# Mutating a nanobody against a peptidoglycan binding-like domain

The target is a peptidoglycan binding-like domain-containing protein from Gammaproteobacteria.

Target sequence: MVSWPREDLPLSRSERIELQTLLSARQYDAGAPDGIIGANTRKAIRSAQQSFGWPADGYPTHELLENLRKPVGQ

Starting nanobody, numbered sequentially along the chain: QVQLVESGGGLVQAGGSLRLSCAASGFSSEISLMYWYRQAPGKEREWVAAIIIVGNQSEYADSVKGRFTISRDNAKNTVYLQMNSLKPEDTAVYYCYVLQGREYWGQGTQVTVSA

This is the structural model for those sequences.
Amino acid sequence: MVSWPREDLPLSRSERIELQTLLSARQYDAGAPDGIIGANTRKAIRSAQQSFGWPADGYPTHELLENLRKPVGQ
Amino acid sequence: QVQLVESGGGLVQAGGSLRLSCAASGFSSEISLMYWYRQAPGKEREWVAAIIIVGNQSEYADSVKGRFTISRDNAKNTVYLQMNSLKPEDTAVYYCYVLQGREYWGQGTQVTVSA
């Protein structure tokens, strides 16, 4: 039986590519923006979450994507 | 010198359409991602739409889904926002934005939708 975490299902492929692109633009090494949430992307997610003061669980959520979309410091 | 220049704003009646352009110049490498933001009087800037160059993907805020379409002219390094079925609530200054090493903002173009 294959079981998938529900929170990994909400982001579309295009949203996963956007997430990886935003993480890289913020100087986290998210790997190639190919839509595949692998170990490099999850490590970059944890680093971004840690910088936000969030639990660093490495999950690619809509909340994370929305926060990454915000202007960085302006 | 890096520049983002918006154009195409104006005054339009509710239900009408406008097409905004954002022309990018001076970037040393290919732009990976471009956003449209808007800011209504007395409000914070809010994200409207994104075009992700890798895979030619588009994303939209819920408030504009089905009414706005973002597109790109590969030959001109220009991004467009086609705005249909405009509402008074869409009245704002519209900005294009690029995050590529650092943040880049255009000067903005005014869109006014009258009842």

Every structure and every effect on binding here comes from a computer model, and none is measured.

## The CDRs and the target surface from R13 to V72

We begin with the starting nanobody as the reference and mutate L to V at position 33, Y to F at 35, I to K at 52 and E to L at 103. The original L33 lies against target T21 and L22, while Y35 hydrogen-bonds to target E18 and touches L22 and R69. I52 rests on target E18, and E103 meets target P71 and V72, hydrogen-bonding to the V72 backbone. The modelled interaction gets weaker, with no reliable placement of the nanobody. Losing hydrogen-bonding groups may matter, but we cannot single out a mutation.

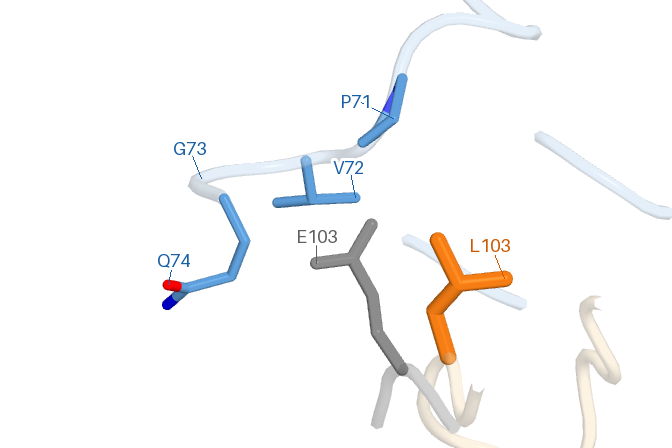
E to L at position 103, overlaid on the earlier pose near target P71 and V72, with the old side chain gray, the new one orange and target residues blue. Throughout, dashed lines are the polar contacts of just the one model drawn; the discussion ignores those that don't recur across predictions.

The next variant has S to Y at position 32, V to I at 54, Y to N at 97 and E to Y at 103. In the reference, S32 grazes target T21, V54 rests on target P33, and Y97 brushes target P71 and V72, where E103 also sits. This set is predicted to weaken binding. The pose is again uncertain, so contacts offer no explanation.

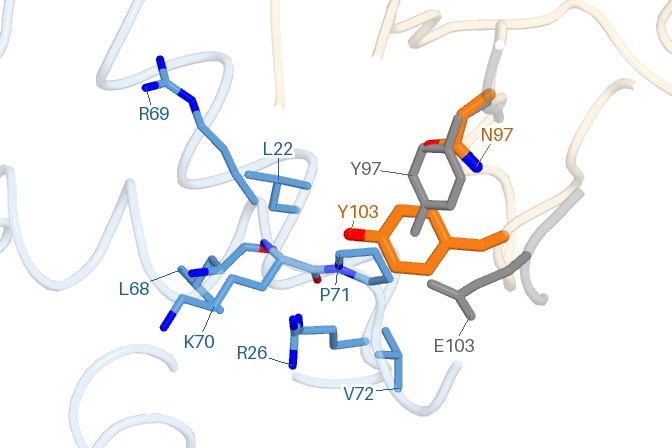
E to Y at position 103 and Y to N at 97, overlaid on the earlier pose near target R69, P71 and V72.

Now take V to I at position 54 alone, where the valine touches target P33. Predicted binding is about the same. The isoleucine keeps that contact, while binder E59 slips off target E15. The extra carbon seems tolerated without adding anything here, and the reference stays.

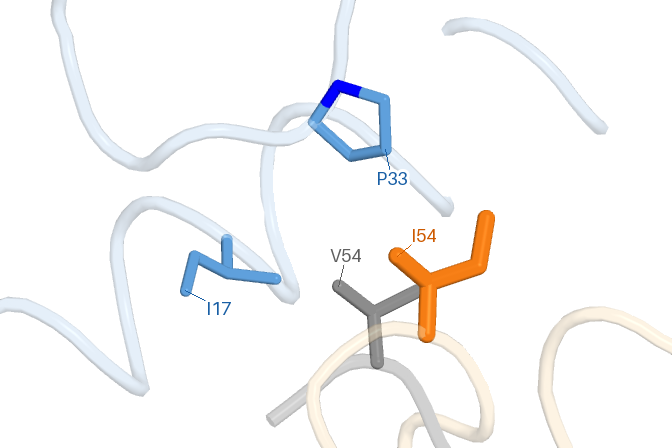
V to I at position 54, with target I17 and P33.

Over in CDR3, we mutate Y to L at position 97 and E to M at 103, both originally beside target P71 and V72. The modelled interaction gets weaker, and no dependable pose emerges. Every weakened variant so far replaces E103, suggesting that its hydrogen bond helps the starting design, although it never changes alone.

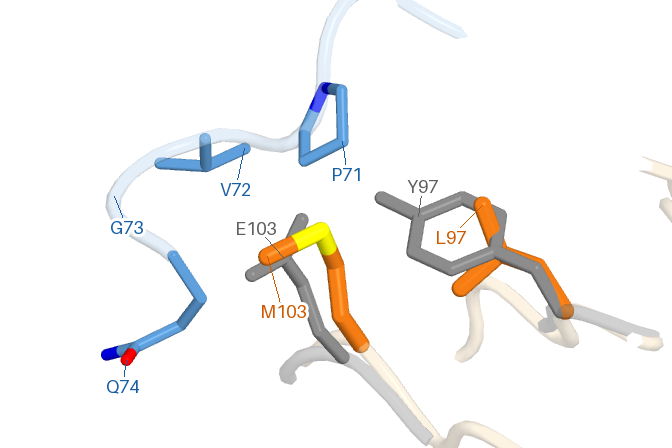
E to M at position 103 and Y to L at 97, overlaid on the earlier pose near target P71 and V72.

Consider S to L at position 32 with Q to E at 57. The serine skims target T21, and the glutamine lies on target S14. The modelled interaction is essentially unchanged, so we keep the reference. L32 still only skims T21. E57 stays on S14 and forms a salt bridge with target R13, but that charge pairing brings no net gain in this combination.

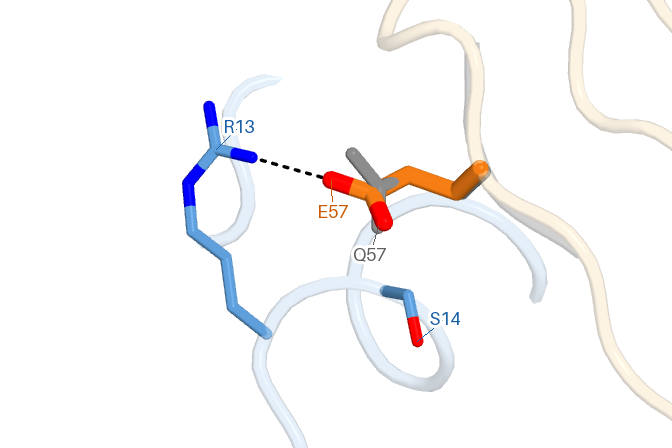
Q to E at position 57, with target R13 and S14.

Now pair Q to E at position 57, beside target S14, with S to T at 28, which has no stable target contact. This variant is predicted to strengthen binding and becomes the reference. E57 again pairs with target R13 and now touches I17 as well as S14, while T28 stays clear. The closer fit may help, but the salt bridge also appeared without a gain, so it is not a sufficient explanation.

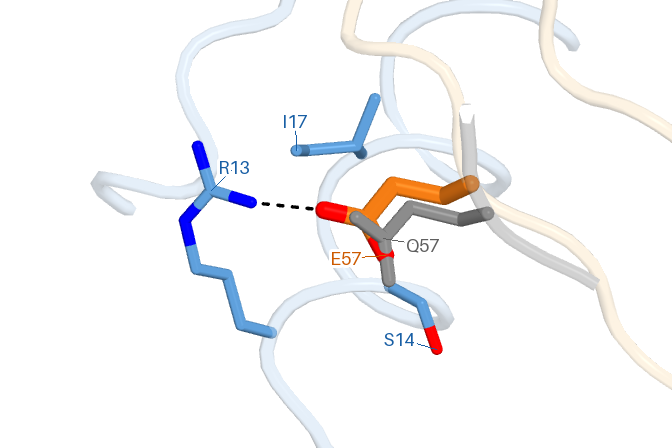
Q to E at position 57, with target R13, S14 and I17.

On this background we mutate I to P at position 31, V to I at 54, G to V at 55 and G to R at 101. Binder I31 and G55 make no lasting contact, V54 touches target P33, and G101 grazes target A25 and Q27. The modelled interaction gets stronger, and all four mutations carry forward.

V55 now lies against target I17, which binder E57 leaves. Binder L33 reaches target E18, and binder I52 reaches target S14. P31, I54 and R101 make much the same contacts as their predecessors. Covering a hydrophobic target residue with valine is a plausible contribution, though no variant isolates it.

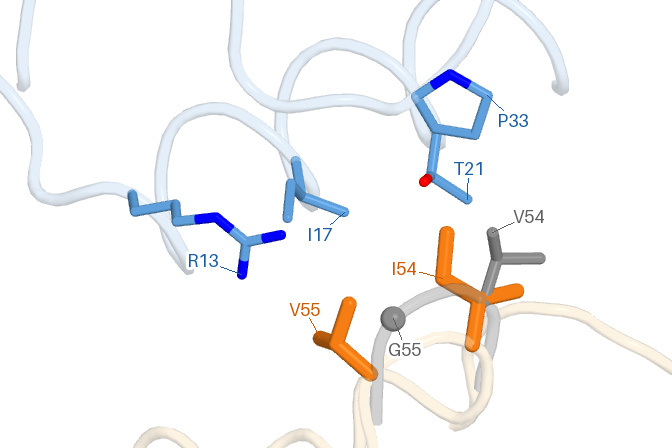
V to I at position 54 and G to V at 55, with target R13, I17, T21 and P33.

## CDR1 and its surroundings, near target E18, T21 and L22

Next come M to I at position 34 and Q to T at 100, neither of which steadily touches the target. The pair is predicted to strengthen binding and joins the reference. The new residues also stay clear, but contacts shift elsewhere. Binder I52 moves from target S14 to I17, and binder E59 regains target E15. Binder L99 loses target V72, and binder E103 loses target P71. The effect may be indirect, through the shape of the loops.

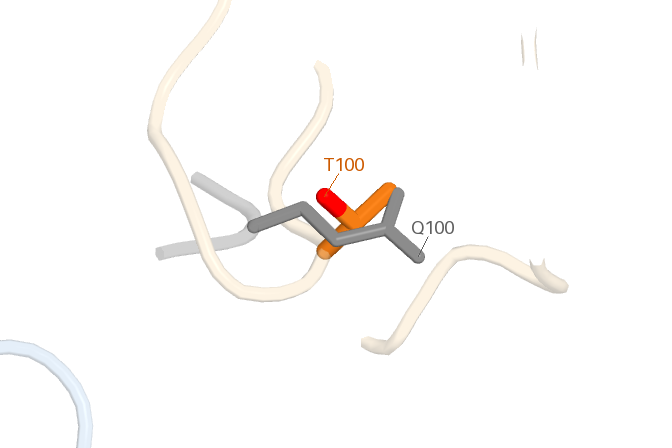
Q to T at position 100, with the old binder overlaid on the new pose and no target residue close enough to draw.

We return to S to L at position 32, this time alone, where the serine still only grazes target T21. The modelled interaction gets stronger, and L32 is kept. The leucine now sits properly against T21, probably supplying nonpolar contact that serine is too short to make. It only skimmed T21 in the earlier background, so its value seems to depend on the surrounding residues.

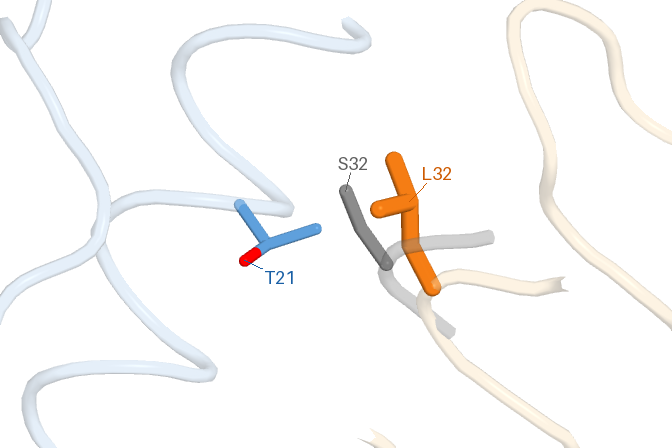
S to L at position 32, with target T21.

Now we mutate L to K at position 32 and Y to R at 35. L32 covers target T21, while Y35 hydrogen-bonds to target E18 and lies against E18 and L22. The model predicts much weaker binding and cannot settle on a pose. Arginine could in principle pair with E18, but these flexible, charged side chains probably replace the leucine and aromatic ring poorly.

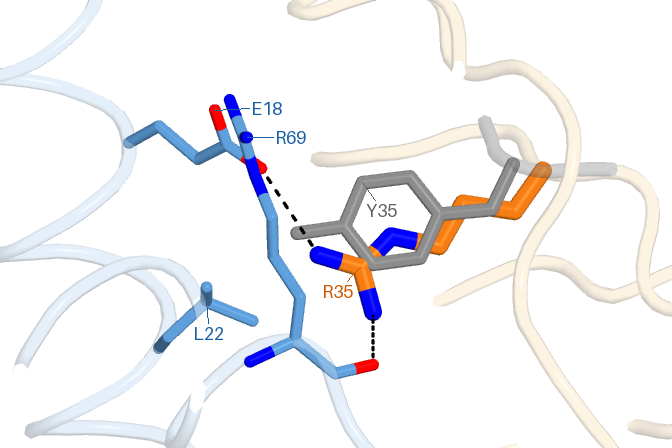
Y to R at position 35, with target E18, L22 and R69.

Another variant combines L to F at position 33 with I to P at 52. L33 nestles among target E18, T21 and L22, and I52 touches target I17 and E18. The modelled interaction gets far weaker, with no trustworthy pose. Phenylalanine may crowd the target helix, or proline may distort the start of CDR2, and we cannot separate the two.

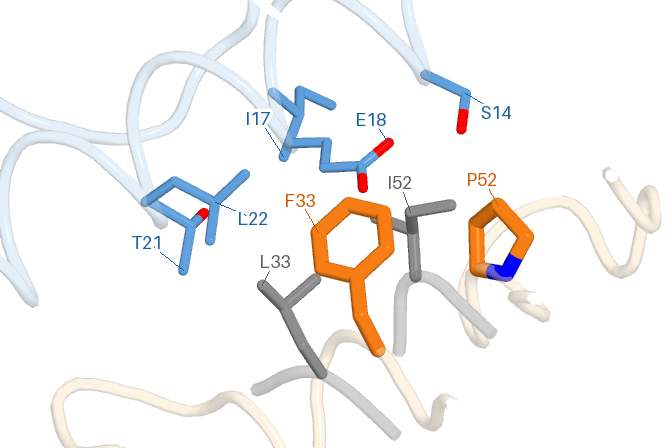
L to F at position 33 and I to P at 52, with target S14, I17, E18, T21 and L22.

## CDR2 and neighboring loops along the target helix

At position 52, which rests on target I17 and E18, we now mutate I to R alone. This is predicted to weaken binding greatly, and the pose becomes uncertain. Here one mutation is responsible. Despite the nearby negative charge, the site appears to need a compact hydrophobic side chain. A neighboring glutamate does not guarantee room for a salt bridge.

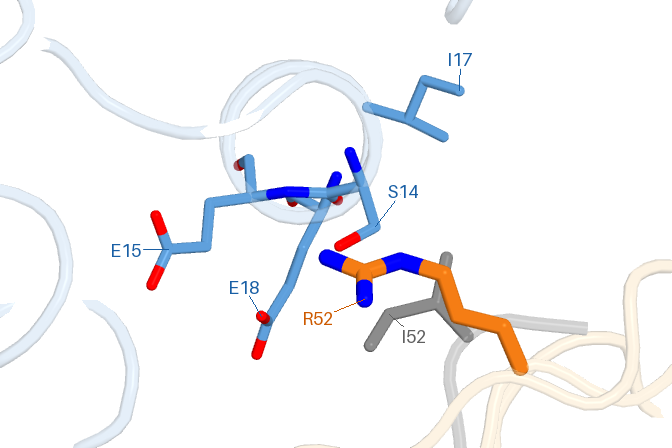
I to R at position 52, overlaid on the earlier pose near target S14, E15, I17 and E18.

Next is I to K at position 52 with V to D at 55. I52 has the same target neighbors, I17 and E18, and V55 by now rests on target S14. Again the modelled interaction gets far weaker, without a reliable pose. That fits the arginine result at 52, although the aspartate may contribute.

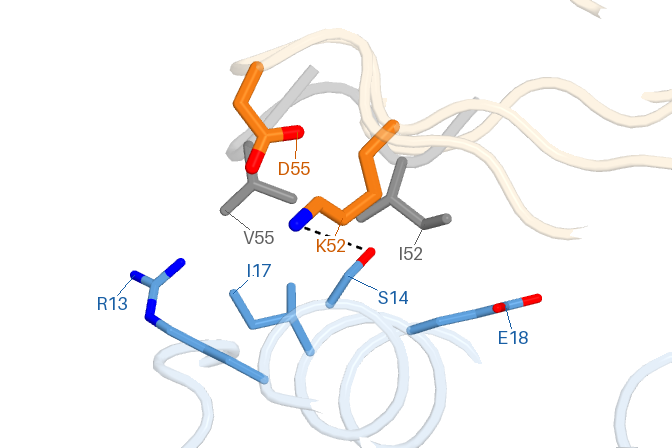
I to K at position 52 and V to D at 55, with target R13, S14, I17 and E18.

We then mutate E to D at position 57. In the current reference, this glutamate touches and hydrogen-bonds to target S14, and its salt bridge to R13 is no longer seen. Predicted binding holds about level, and E57 stays. Aspartate keeps both interactions with S14, though binder E59 loses its own hydrogen bond there. Either acidic side chain seems able to serve.

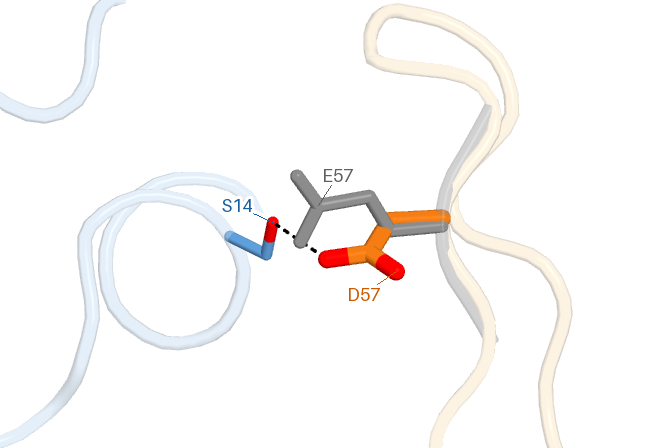
E to D at position 57, with target S14.

Now take I to A at position 53, a residue with no steady target contact. The modelled interaction gets stronger, and A53 enters the reference. Alanine makes no steady contact either, so the contacts do not explain the gain. A smaller side chain may let CDR2 settle more comfortably.

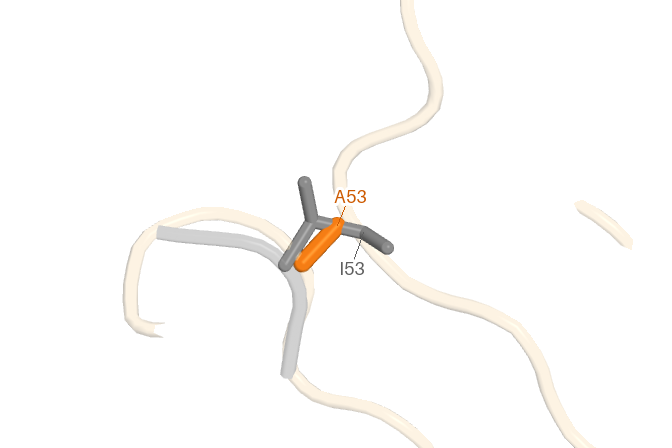
I to A at position 53, with no target residue close enough to draw.

The next variant has L to D at position 32, which touches target T21, and I to V at 54, which spans target I17 and P33. It is predicted to weaken binding. D32 still touches T21, while V54 keeps I17 but loses P33. A charge replacing a nonpolar contact could be the cost. So could the shorter reach at 54, though valine and isoleucine were equivalent in the starting design.

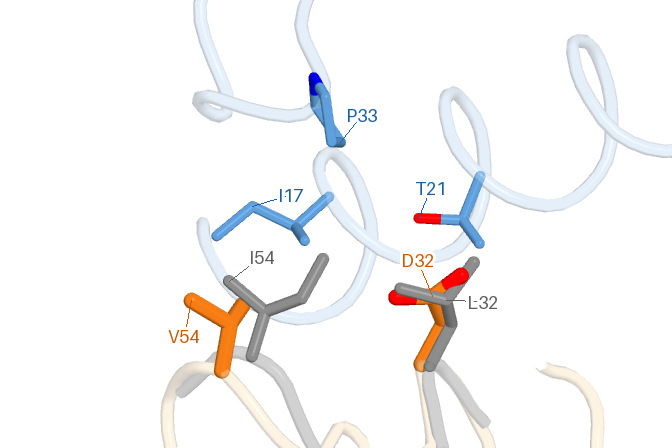
I to V at position 54 and L to D at 32, with target I17, T21 and P33.

Consider L to S at position 33 with E to L at 57. L33 contacts target E18, T21 and L22, and E57 hydrogen-bonds to target S14. The modelled interaction gets much weaker, and the nanobody has no convincing placement. Serine offers little hydrophobic surface and leucine's side chain cannot hydrogen-bond, so either could be responsible.

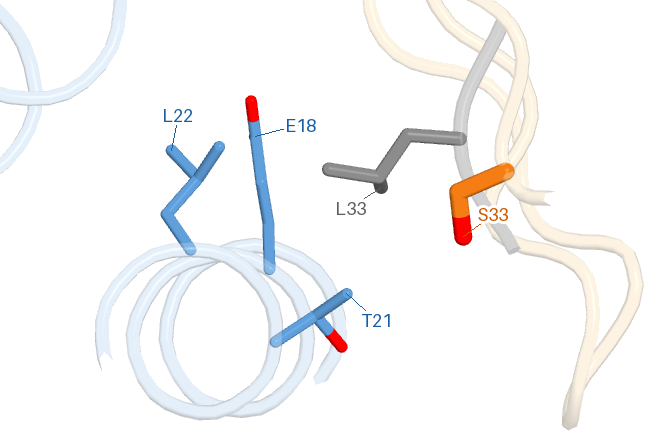
L to S at position 33, with target E18, T21 and L22.

Now we reverse a charge with E to R at position 59. The glutamate hydrogen-bonds to target S14 and lies against the like-charged target E15. Predicted binding barely moves, so the reference keeps E59. Arginine forms a salt bridge with E15 and hydrogen-bonds to target S12 and S14, while binder I52 regains target S14. The cost of shedding water and ordering a long side chain may offset these attractive contacts.

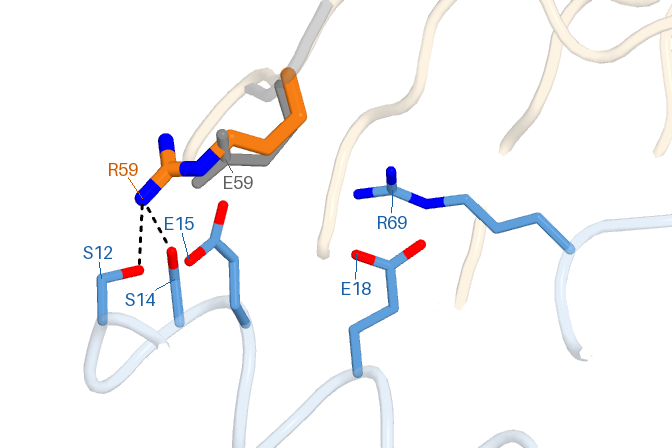
E to R at position 59, with target S12, S14, E15 and E18.

We also combine Y to R at position 35 with E to T at 103. Y35 hydrogen-bonds to target E18 and touches L22, while E103 no longer has a stable target contact. The pair is predicted to weaken binding sharply, leaving the pose unresolved. Losing the tyrosine is the likelier cause, since the other variant carrying R35 behaves alike, but neither isolates it.

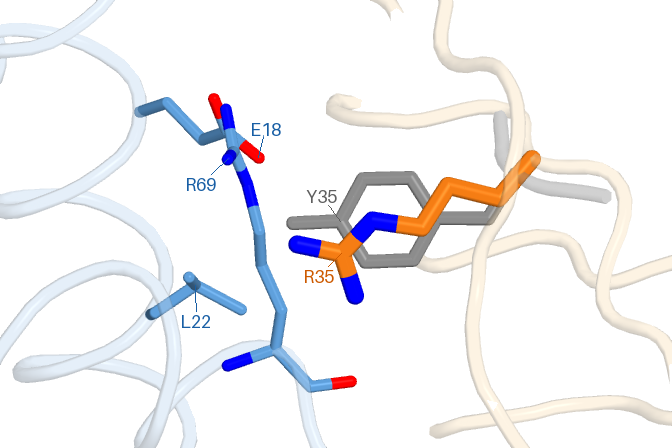
Y to R at position 35, overlaid on the earlier pose near target E18, L22 and R69.

## The whole interface

The best design is the reference that gained A53. It carries T28, P31, L32, I34, A53, I54, V55, E57, T100 and R101. Its modelled interaction is far stronger than the starting one, and its interface is predicted with confidence.

Final sequence: QVQLVESGGGLVQAGGSLRLSCAASGFTSEPLLIYWYRQAPGKEREWVAAIIAIVNESEYADSVKGRFTISRDNAKNTVYLQMNSLKPEDTAVYYCYVLTRREYWGQGTQVTVSA

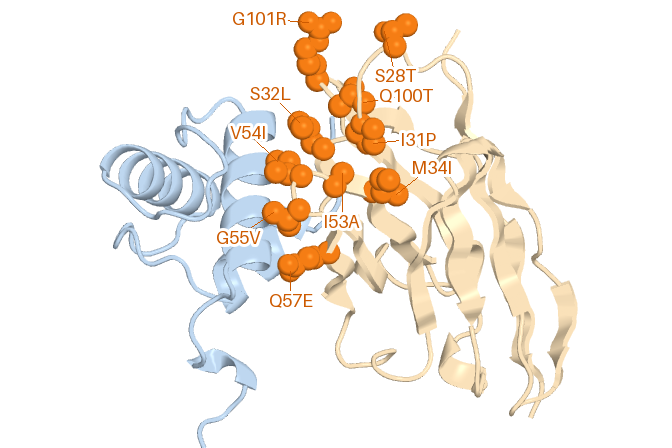
The final complex, with the target pale blue, the binder pale orange and side chains that differ from the start as orange spheres.

So what does this target want? The predictions favor hydrophobic side chains fitted along the helix from target S14 to A25. Binder L32 covers target T21, L33 sits among target E18, T21 and L22, and I52 rests on target E18. Binder I54 spans target I17 and P33, V55 meets target S14, and L99 meets target A25. Binder Y35 offers both a ring against target L22 and a hydrogen bond to E18.

Around target S14, the predictions favor hydrogen-bonding side chains, accepting E or D at binder position 57 and E or R at 59. The unmutated framework completes the interface. Binder Y37 hydrogen-bonds to the backbone of target R69, and W47 lies against that residue. Binder Y37, R45 and W105 touch target P71, and binder D62 pairs with target R6. Positions outside the contact surface matter too, with alanine favored over isoleucine at binder position 53.

The predictions argue most directly against arginine at binder position 52. From combined mutations, they also discourage lysine or proline there, charges at 32, and replacing L33 or Y35. Overall, they favor a close nonpolar fit with well-placed hydrogen bonds over positive charges aimed at the target's glutamates.